Editing a nanobody against an archaeal Lrp/AsnC family regulator

The target was an Lrp/AsnC family transcriptional regulator from Euryarchaeota, possibly a single domain of it: MIAFILCVVQPGTEEDVIEKISNMKNVIEVHELYGEYDMIVKVNVKELGELDILTSSIRRVPGVQMSSTMIKK

The starting binder was a nanobody of 121 residues: DVQLVESGGGLVQAGGSLRLSCAASGFTFSDYNMYWGRQAPGKGREWVSGIDASGGTTAYASSVKGRFTISRDNAKNTLYLQMNNLKPEDTALYYCARESGSGYNDDDDYWGQGTQVTVSS

In silico complex, binder last:
Amino acid sequence: MIAFILCVVQPGTEEDVIEKISNMKNVIEVHELYGEYDMIVKVNVKELGELDILTSSIRRVPGVQMSSTMIKK
Amino acid sequence: DVQLVESGGGLVQAGGSLRLSCAASGFTFSDYNMYWGRQAPGKGREWVSGIDASGGTTAYASSVKGRFTISRDNAKNTLYLQMNNLKPEDTALYYCARESGSGYNDDDDYWGQGTQVTVSS
Repeated sequence: MIAFILCVVQPGTEEDVIEKISNMKNVIEVHELYGEYDMIVKVNVKELGELDILTSSIRRVPGVQMSSTMIKK
Repeated sequence: DVQLVESGGGLVQAGGSLRLSCAASGFTFSDYNMYWGRQAPGKGREWVSGIDASGGTTAYASSVKGRFTISRDNAKNTLYLQMNNLKPEDTALYYCARESGSGYNDDDDYWGQGTQVTVSS
């Protein structure tokens, strides 16, 4: 199951946030964005519950201010 | 060396309860997300329940939500699974696992030997 997690990140922390999230289990890709969100994280999980845990881990990374999750249809 | 030792399995009648424990050693337990998985005979591994490092976030597979409760005691380096209203389809080898930061599949995680849960009708 593929999902996308959009993050708002504190200015100046982007490089550290990318490094930390990129090393997390089930994270496929991390990309910086222009616009309302600063990053998009592509993930692959087997269960929706795994996505909840991964989202919690992302939100705990210093510099991550908000996240919004979208599941690929 | 990382060690995860599950206990608390057994034979129980449908509708019954069991509490599983997982004793962790060889790593800083409070730094890691943990989860319970299970494997029934002749079937693949199934993620059952997860908990983040602090214990503040828990999650469950749809098949067990409302019946199972995951918890952790970071002072005792122990992960728990309270299983209520057990059904025959819950019969499996239950294992605890440390969620690693590597790979895209569960085989990259470290897990224990498992504890057998058998639910009779």

The site included a target helix bearing G49, E50, D52, I53, S56, S57 and R60, the nearby loop residue E47, and a second patch around the K25 loop. Numbering is sequential along each chain and follows no antibody scheme. All structures and binding outcomes described here were computed, and none was measured.

In the starting model, the binder's framework residue W47, CDR1 residue N33 and CDR2 residues D52, T57 and A59 met the helix. In CDR3, E99 and D109 lay against target K25, and Y104 against target V27 and I28. Each variant was built on the best design so far, called the template.

The first variant combined I51A and Y104H, and its predicted affinity was an improvement over the starting design. In CDR2, position 51 only grazed target I53, whether as isoleucine or alanine. In CDR3, the smaller histidine gave up the tyrosine's packing on target V27 and I28 and just reached N23. Elsewhere, binder Y35 gained a hydrogen bond to target K25, while target E47 gained packing from binder A61 and a backbone hydrogen bond with binder S62. Binder D109 stopped packing on K25. The benefit may have come from this wider resettling, but neither edit could be credited alone. Both were carried forward.

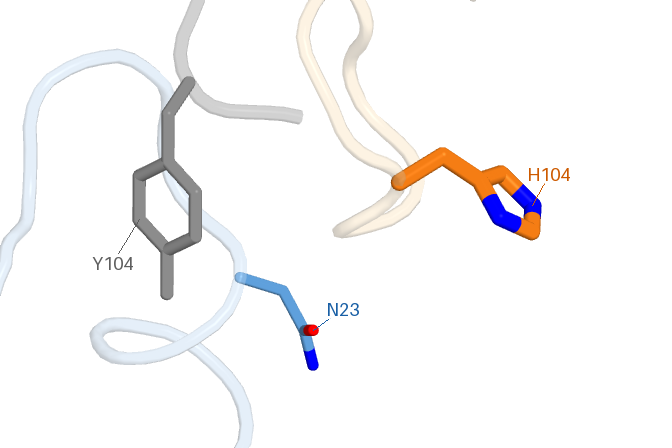
Y104H near target N23, with the old binder laid onto the new pose, the old side chain in gray, the new one in orange and the target in blue. Only one of the repeated predictions is pictured each time, with dashes for its possible hydrogen bonds; the text follows the consensus of the predictions, so the two can differ.

Modeled binding by the variant with T58L and N105D surpassed that of the template. In CDR2, T58 had brushed target I53, whereas leucine found no lasting contact, but its neighbor T57 gained packing against target D52 and I53. In CDR3, N105 had no regular partner, and aspartate came just within reach of target K25. A closer fit at T57 or an acid near the lysine could each have helped. Both edits entered the template.

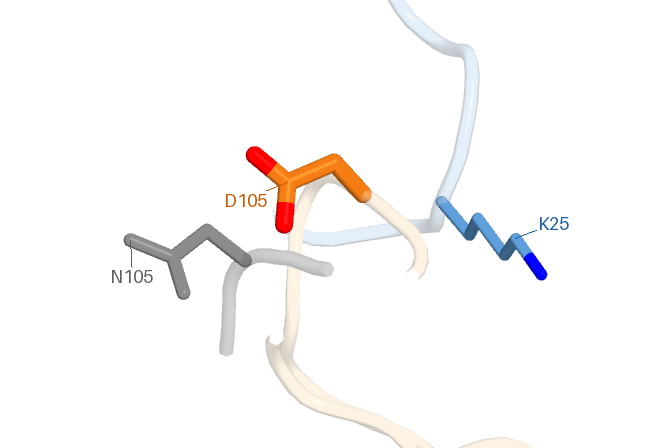
N105D near target K25, with the old binder superimposed on the new pose.

In the prediction, A53G with T57S appeared to compromise binding severely. Binder position 53, in CDR2, had no consistent contact before or after. T57 had rested on target D52, I53 and S56, while serine offered only a hydrogen bond to S56. Serine keeps threonine's hydroxyl but lacks its methyl group, so lost packing was a likely cause, although glycine may also have loosened the loop. The template stayed as it was.

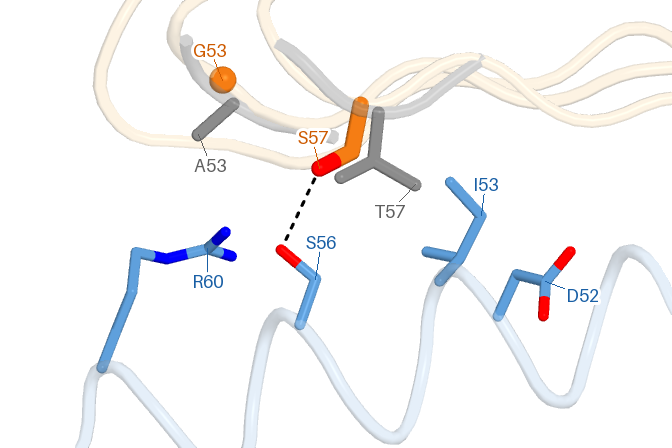
T57S and A53G beside target D52, I53, S56 and R60.

After H104Y, which restored the original CDR3 tyrosine, the computed interface was plausibly more stable. In the template, histidine had by now settled against target N23 and formed a backbone-to-backbone hydrogen bond with target N26. Tyrosine only skimmed target K20, so the contacts did not explain the gain. The edit was kept, showing that a change accepted as half of a pair can be worth retesting alone.

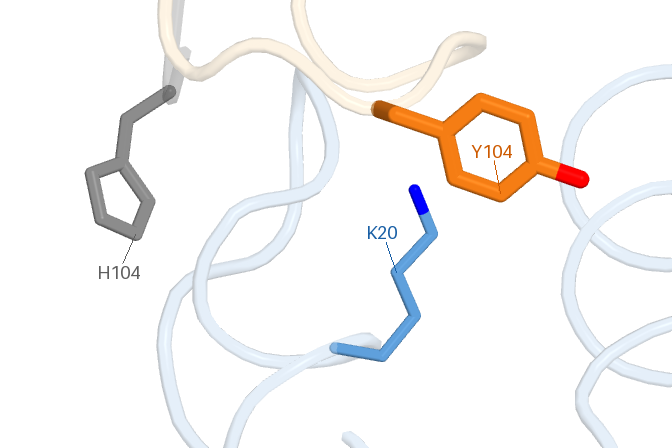
H104Y near target K20, with the old binder laid onto the new pose.

The next edit modeled was D106K, and it appeared to enhance binding. The CDR3 aspartate had made no sustained contact, and lysine touched target N23 only lightly. The larger change was at binder Y104, which now packed on target K20 and M24 and made a backbone hydrogen bond to N23. An aromatic ring suits methionine and the hydrocarbon stem of lysine. Reversing one charge in a run of aspartates may have reshaped the loop so that the ring could settle there. K106 joined the template.

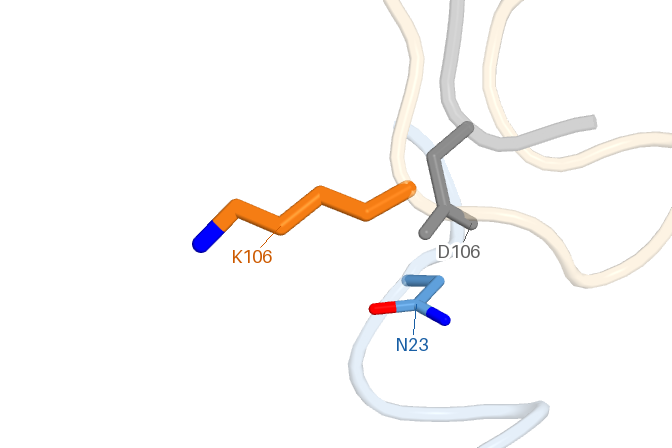
D106K beside target N23.

For G50F with T57L, both in CDR2, predicted affinity showed a steep decline from the template. G50 had been at the edge of contact with target I53, while T57 packed on target D52, I53 and S56 and hydrogen-bonded to S56. The variant could not be placed reliably, so its contacts were unknown. Both edits added bulk near the helix, and leucine also removed a hydroxyl, either of which might have spoiled the fit. Neither edit was kept.

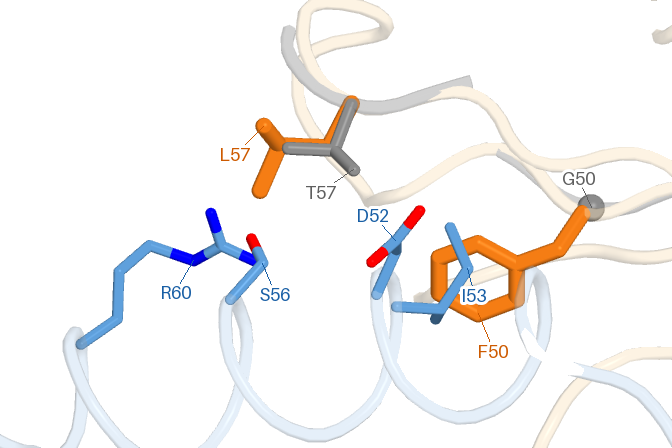
T57L and G50F laid onto the earlier design's pose, with target D52, I53, S56 and R60.

Computed binding by the variant with D105N and K106D trailed that of the template. These edits returned two CDR3 positions to their starting residues. Position 105 lost its slight contact with target N23, while position 106 kept one. Binder Y104 came away from target M24 and from V61, another of its partners in the template. This fitted the idea that the neighboring residues helped position the tyrosine, and the template was retained.

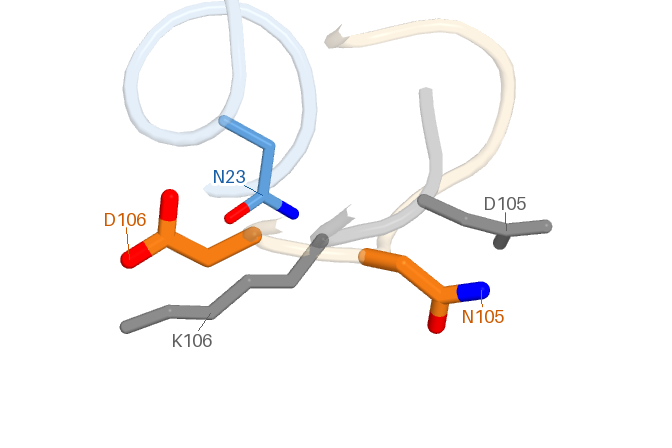
K106D and D105N beside target N23.

T57F alone appeared to weaken predicted binding greatly. Threonine's close fit against target D52, I53 and S56 gave way to a model with no dependable binding position. A phenyl ring is much larger and cannot supply the side-chain hydrogen bond to S56, so it probably suited this partly polar helix surface poorly. The edit was dropped.

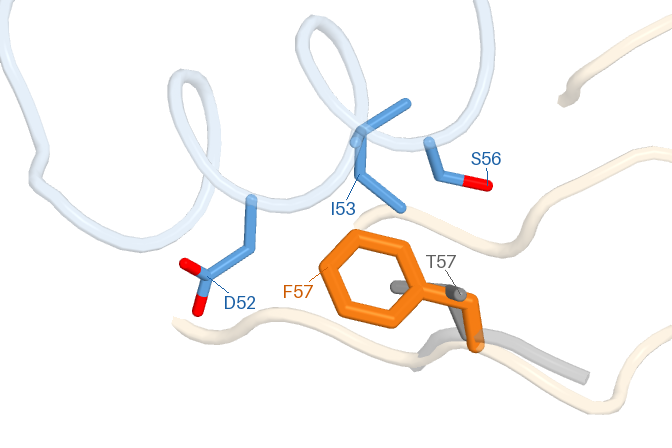
T57F placed on the earlier design's pose, with target D52, I53 and S56.

The modeled interface after E99D was plausibly much less stable. This CDR3 glutamate had packed against target K25, which aspartate, one methylene shorter, scarcely reached. Binder N33 gained packing on target I53, but Y104 lost its backbone hydrogen bond to target N23 and its packing on M24 and V61. Since the charge was unchanged, reach seemed to matter, perhaps also for the seating of the whole loop. E99 stayed.

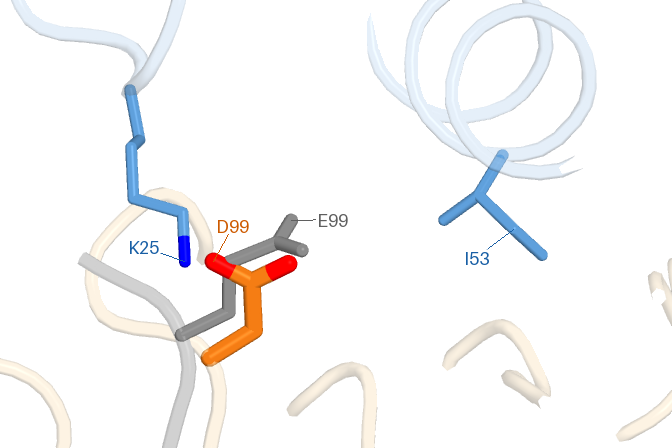
E99D with target K25 and I53.

D52L and E99R were modeled together and appeared to impair binding severely. Binder D52, in CDR2, had made a hydrogen bond to target S56 and a salt bridge with target R60, and E99 had lain against target K25. No trustworthy arrangement emerged for the variant. Leucine can make neither polar interaction, and arginine would bring a positive charge toward a lysine, so either edit could have been responsible. Both were discarded.

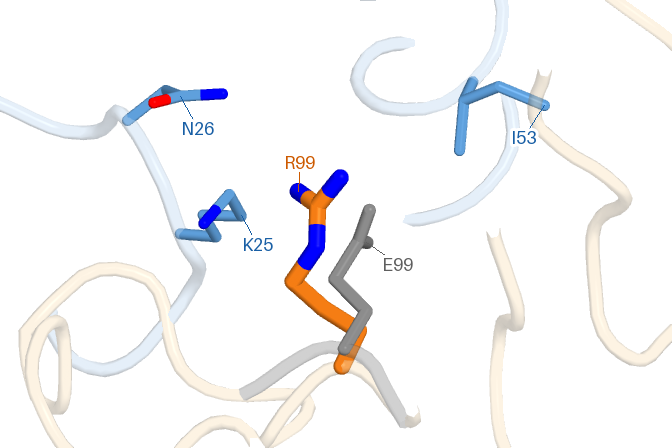
E99R laid onto the earlier design's pose, with target K25, N26 and I53.

Expected affinity with T57V and A59K fell far below that of the template. In CDR2, A59 had fitted against target G49 and I53, next to the helix contacts of T57. The variant's placement was too uncertain to give new contacts. Valine has roughly threonine's shape without its hydroxyl, while lysine puts a long, charged chain where a methyl group had sat. A lost hydrogen bond and crowding were both possible causes, and the template was unchanged.

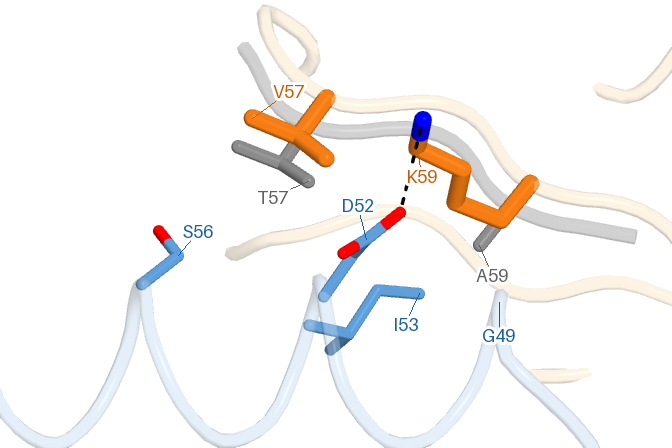
A59K and T57V with target G49, D52, I53 and S56.

Predicted binding by the K106Q variant lagged far behind that of the template. Glutamine packed on target N23, which lysine had only brushed, but binder Y104 lost its backbone hydrogen bond to N23 and its hold on target M24 and V61. A closer contact at the edited position apparently came at the expense of more useful ones nearby. K106 was retained.

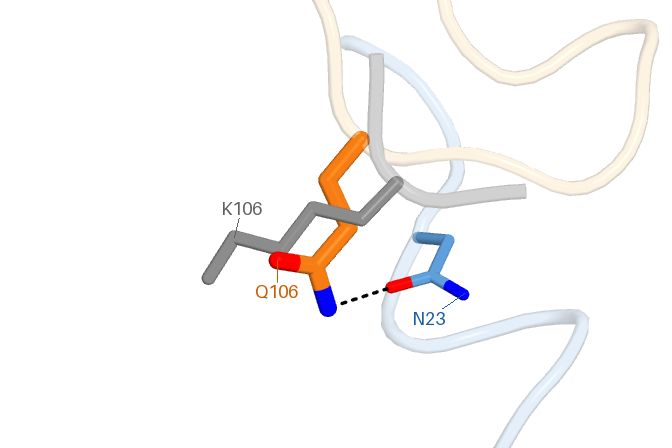
K106Q beside target N23.

T57S, this time alone, appeared to compromise modeled binding badly. Where threonine had packed on target D52, I53 and S56, the serine variant yielded no convincing position on the target. The hydroxyl was still available, so the result pointed to a need for threonine's methyl branch. The edit was not carried forward.

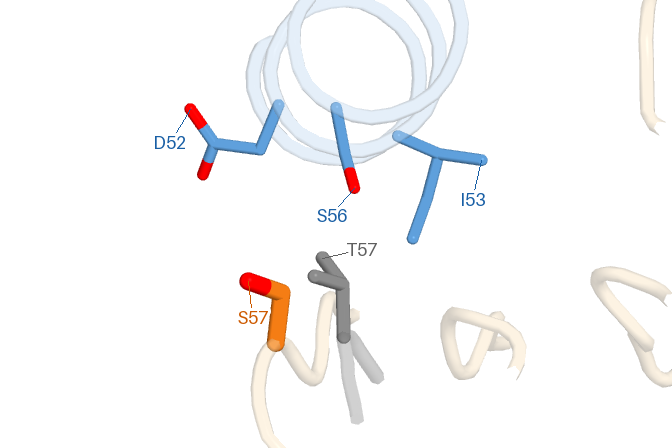
T57S with target D52, I53 and S56.

After S102T and K106R, both in CDR3, the computed interface was plausibly far less stable. Position 102 had no persistent contact with either side chain. Arginine went beyond lysine's light touch, packing on target N23 and hydrogen-bonding to the backbone of target S22, yet binder Y104 again left target M24 and V61. Positive charge at 106 may therefore not have been enough, though S102T could have shared the blame. Neither edit was adopted.

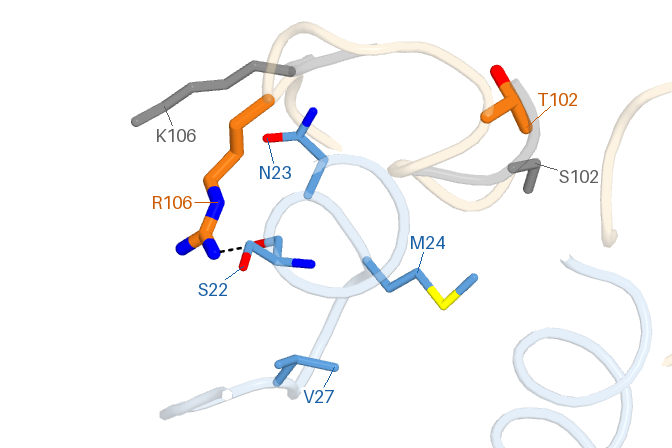
K106R and S102T with target S22, N23, M24 and V27.

When D105E was modeled, it appeared to leave binding about the same. Both acids made only glancing contact with target N23, suggesting that this CDR3 position had room for an extra methylene but little use for it. The template kept D105.

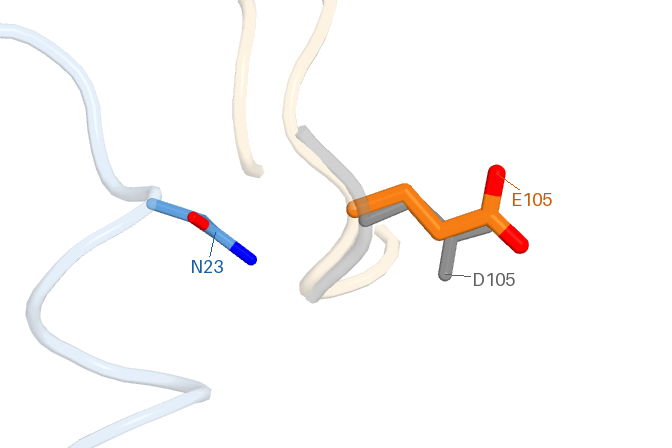
D105E beside target N23.

With G101P and K106D in CDR3, predicted affinity declined sharply from the template. G101 had grazed target N23 and M24, and proline also grazed K25. Aspartate at 106 exchanged lysine's slight contact with N23 for salt bridges to target K25 and K46, but sat near the like-charged target E50. Binder N33 gained packing on target I53, and binder S102 on N23. Meanwhile Y104 lost its packing on target K20 and M24 and its backbone hydrogen bond to N23. The new contacts seemingly could not offset some combination of charge repulsion, a stiffer backbone and a displaced tyrosine. The edits were set aside.

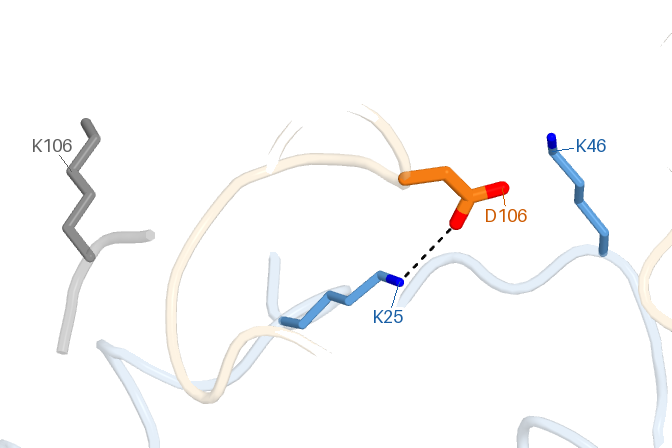
K106D near target K25 and K46, with the old binder laid onto the new pose.

The best design was the template that emerged from D106K. It carried I51A, T58L, N105D and D106K, with Y104 restored, and was predicted to bind far better than the start, through a confidently modeled interface.

Its sequence was: DVQLVESGGGLVQAGGSLRLSCAASGFTFSDYNMYWGRQAPGKGREWVSGADASGGTLAYASSVKGRFTISRDNAKNTLYLQMNNLKPEDTALYYCARESGSGYDKDDDYWGQGTQVTVSS

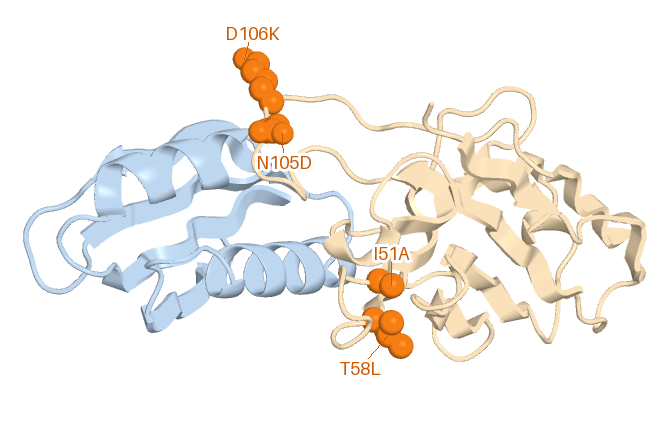
The whole final complex, with the target in pale blue, the binder in pale orange and the side chains that differ from the start as orange spheres.

Against the target helix, the predictions favored compact, closely fitting side chains in CDR2. Threonine at binder position 57 supplied both packing and a hydrogen bond, and every variant that replaced it fared far worse. Binder D52 paired with target S56 and R60, and the small A59 fitted against target G49 and I53, although both were changed only alongside other edits. Binder N33 hydrogen-bonded to target S57, W47 covered target E47, G49 and E50, and A61 and S62 also met E47, but these positions went untested.

At the second patch, the predictions favored acids around target K25, with the full length of glutamate at binder position 99 and a salt bridge from D109. They also favored tyrosine at 104, lying on target K20, M24, V61 and P62 with a backbone hydrogen bond to N23, and lysine at 106, which seemed to support it. Either acid served at 105. The changes to avoid, by these predictions, were adding bulk against the helix, trimming T57 or E99, and gaining new CDR3 contacts at the cost of unseating Y104.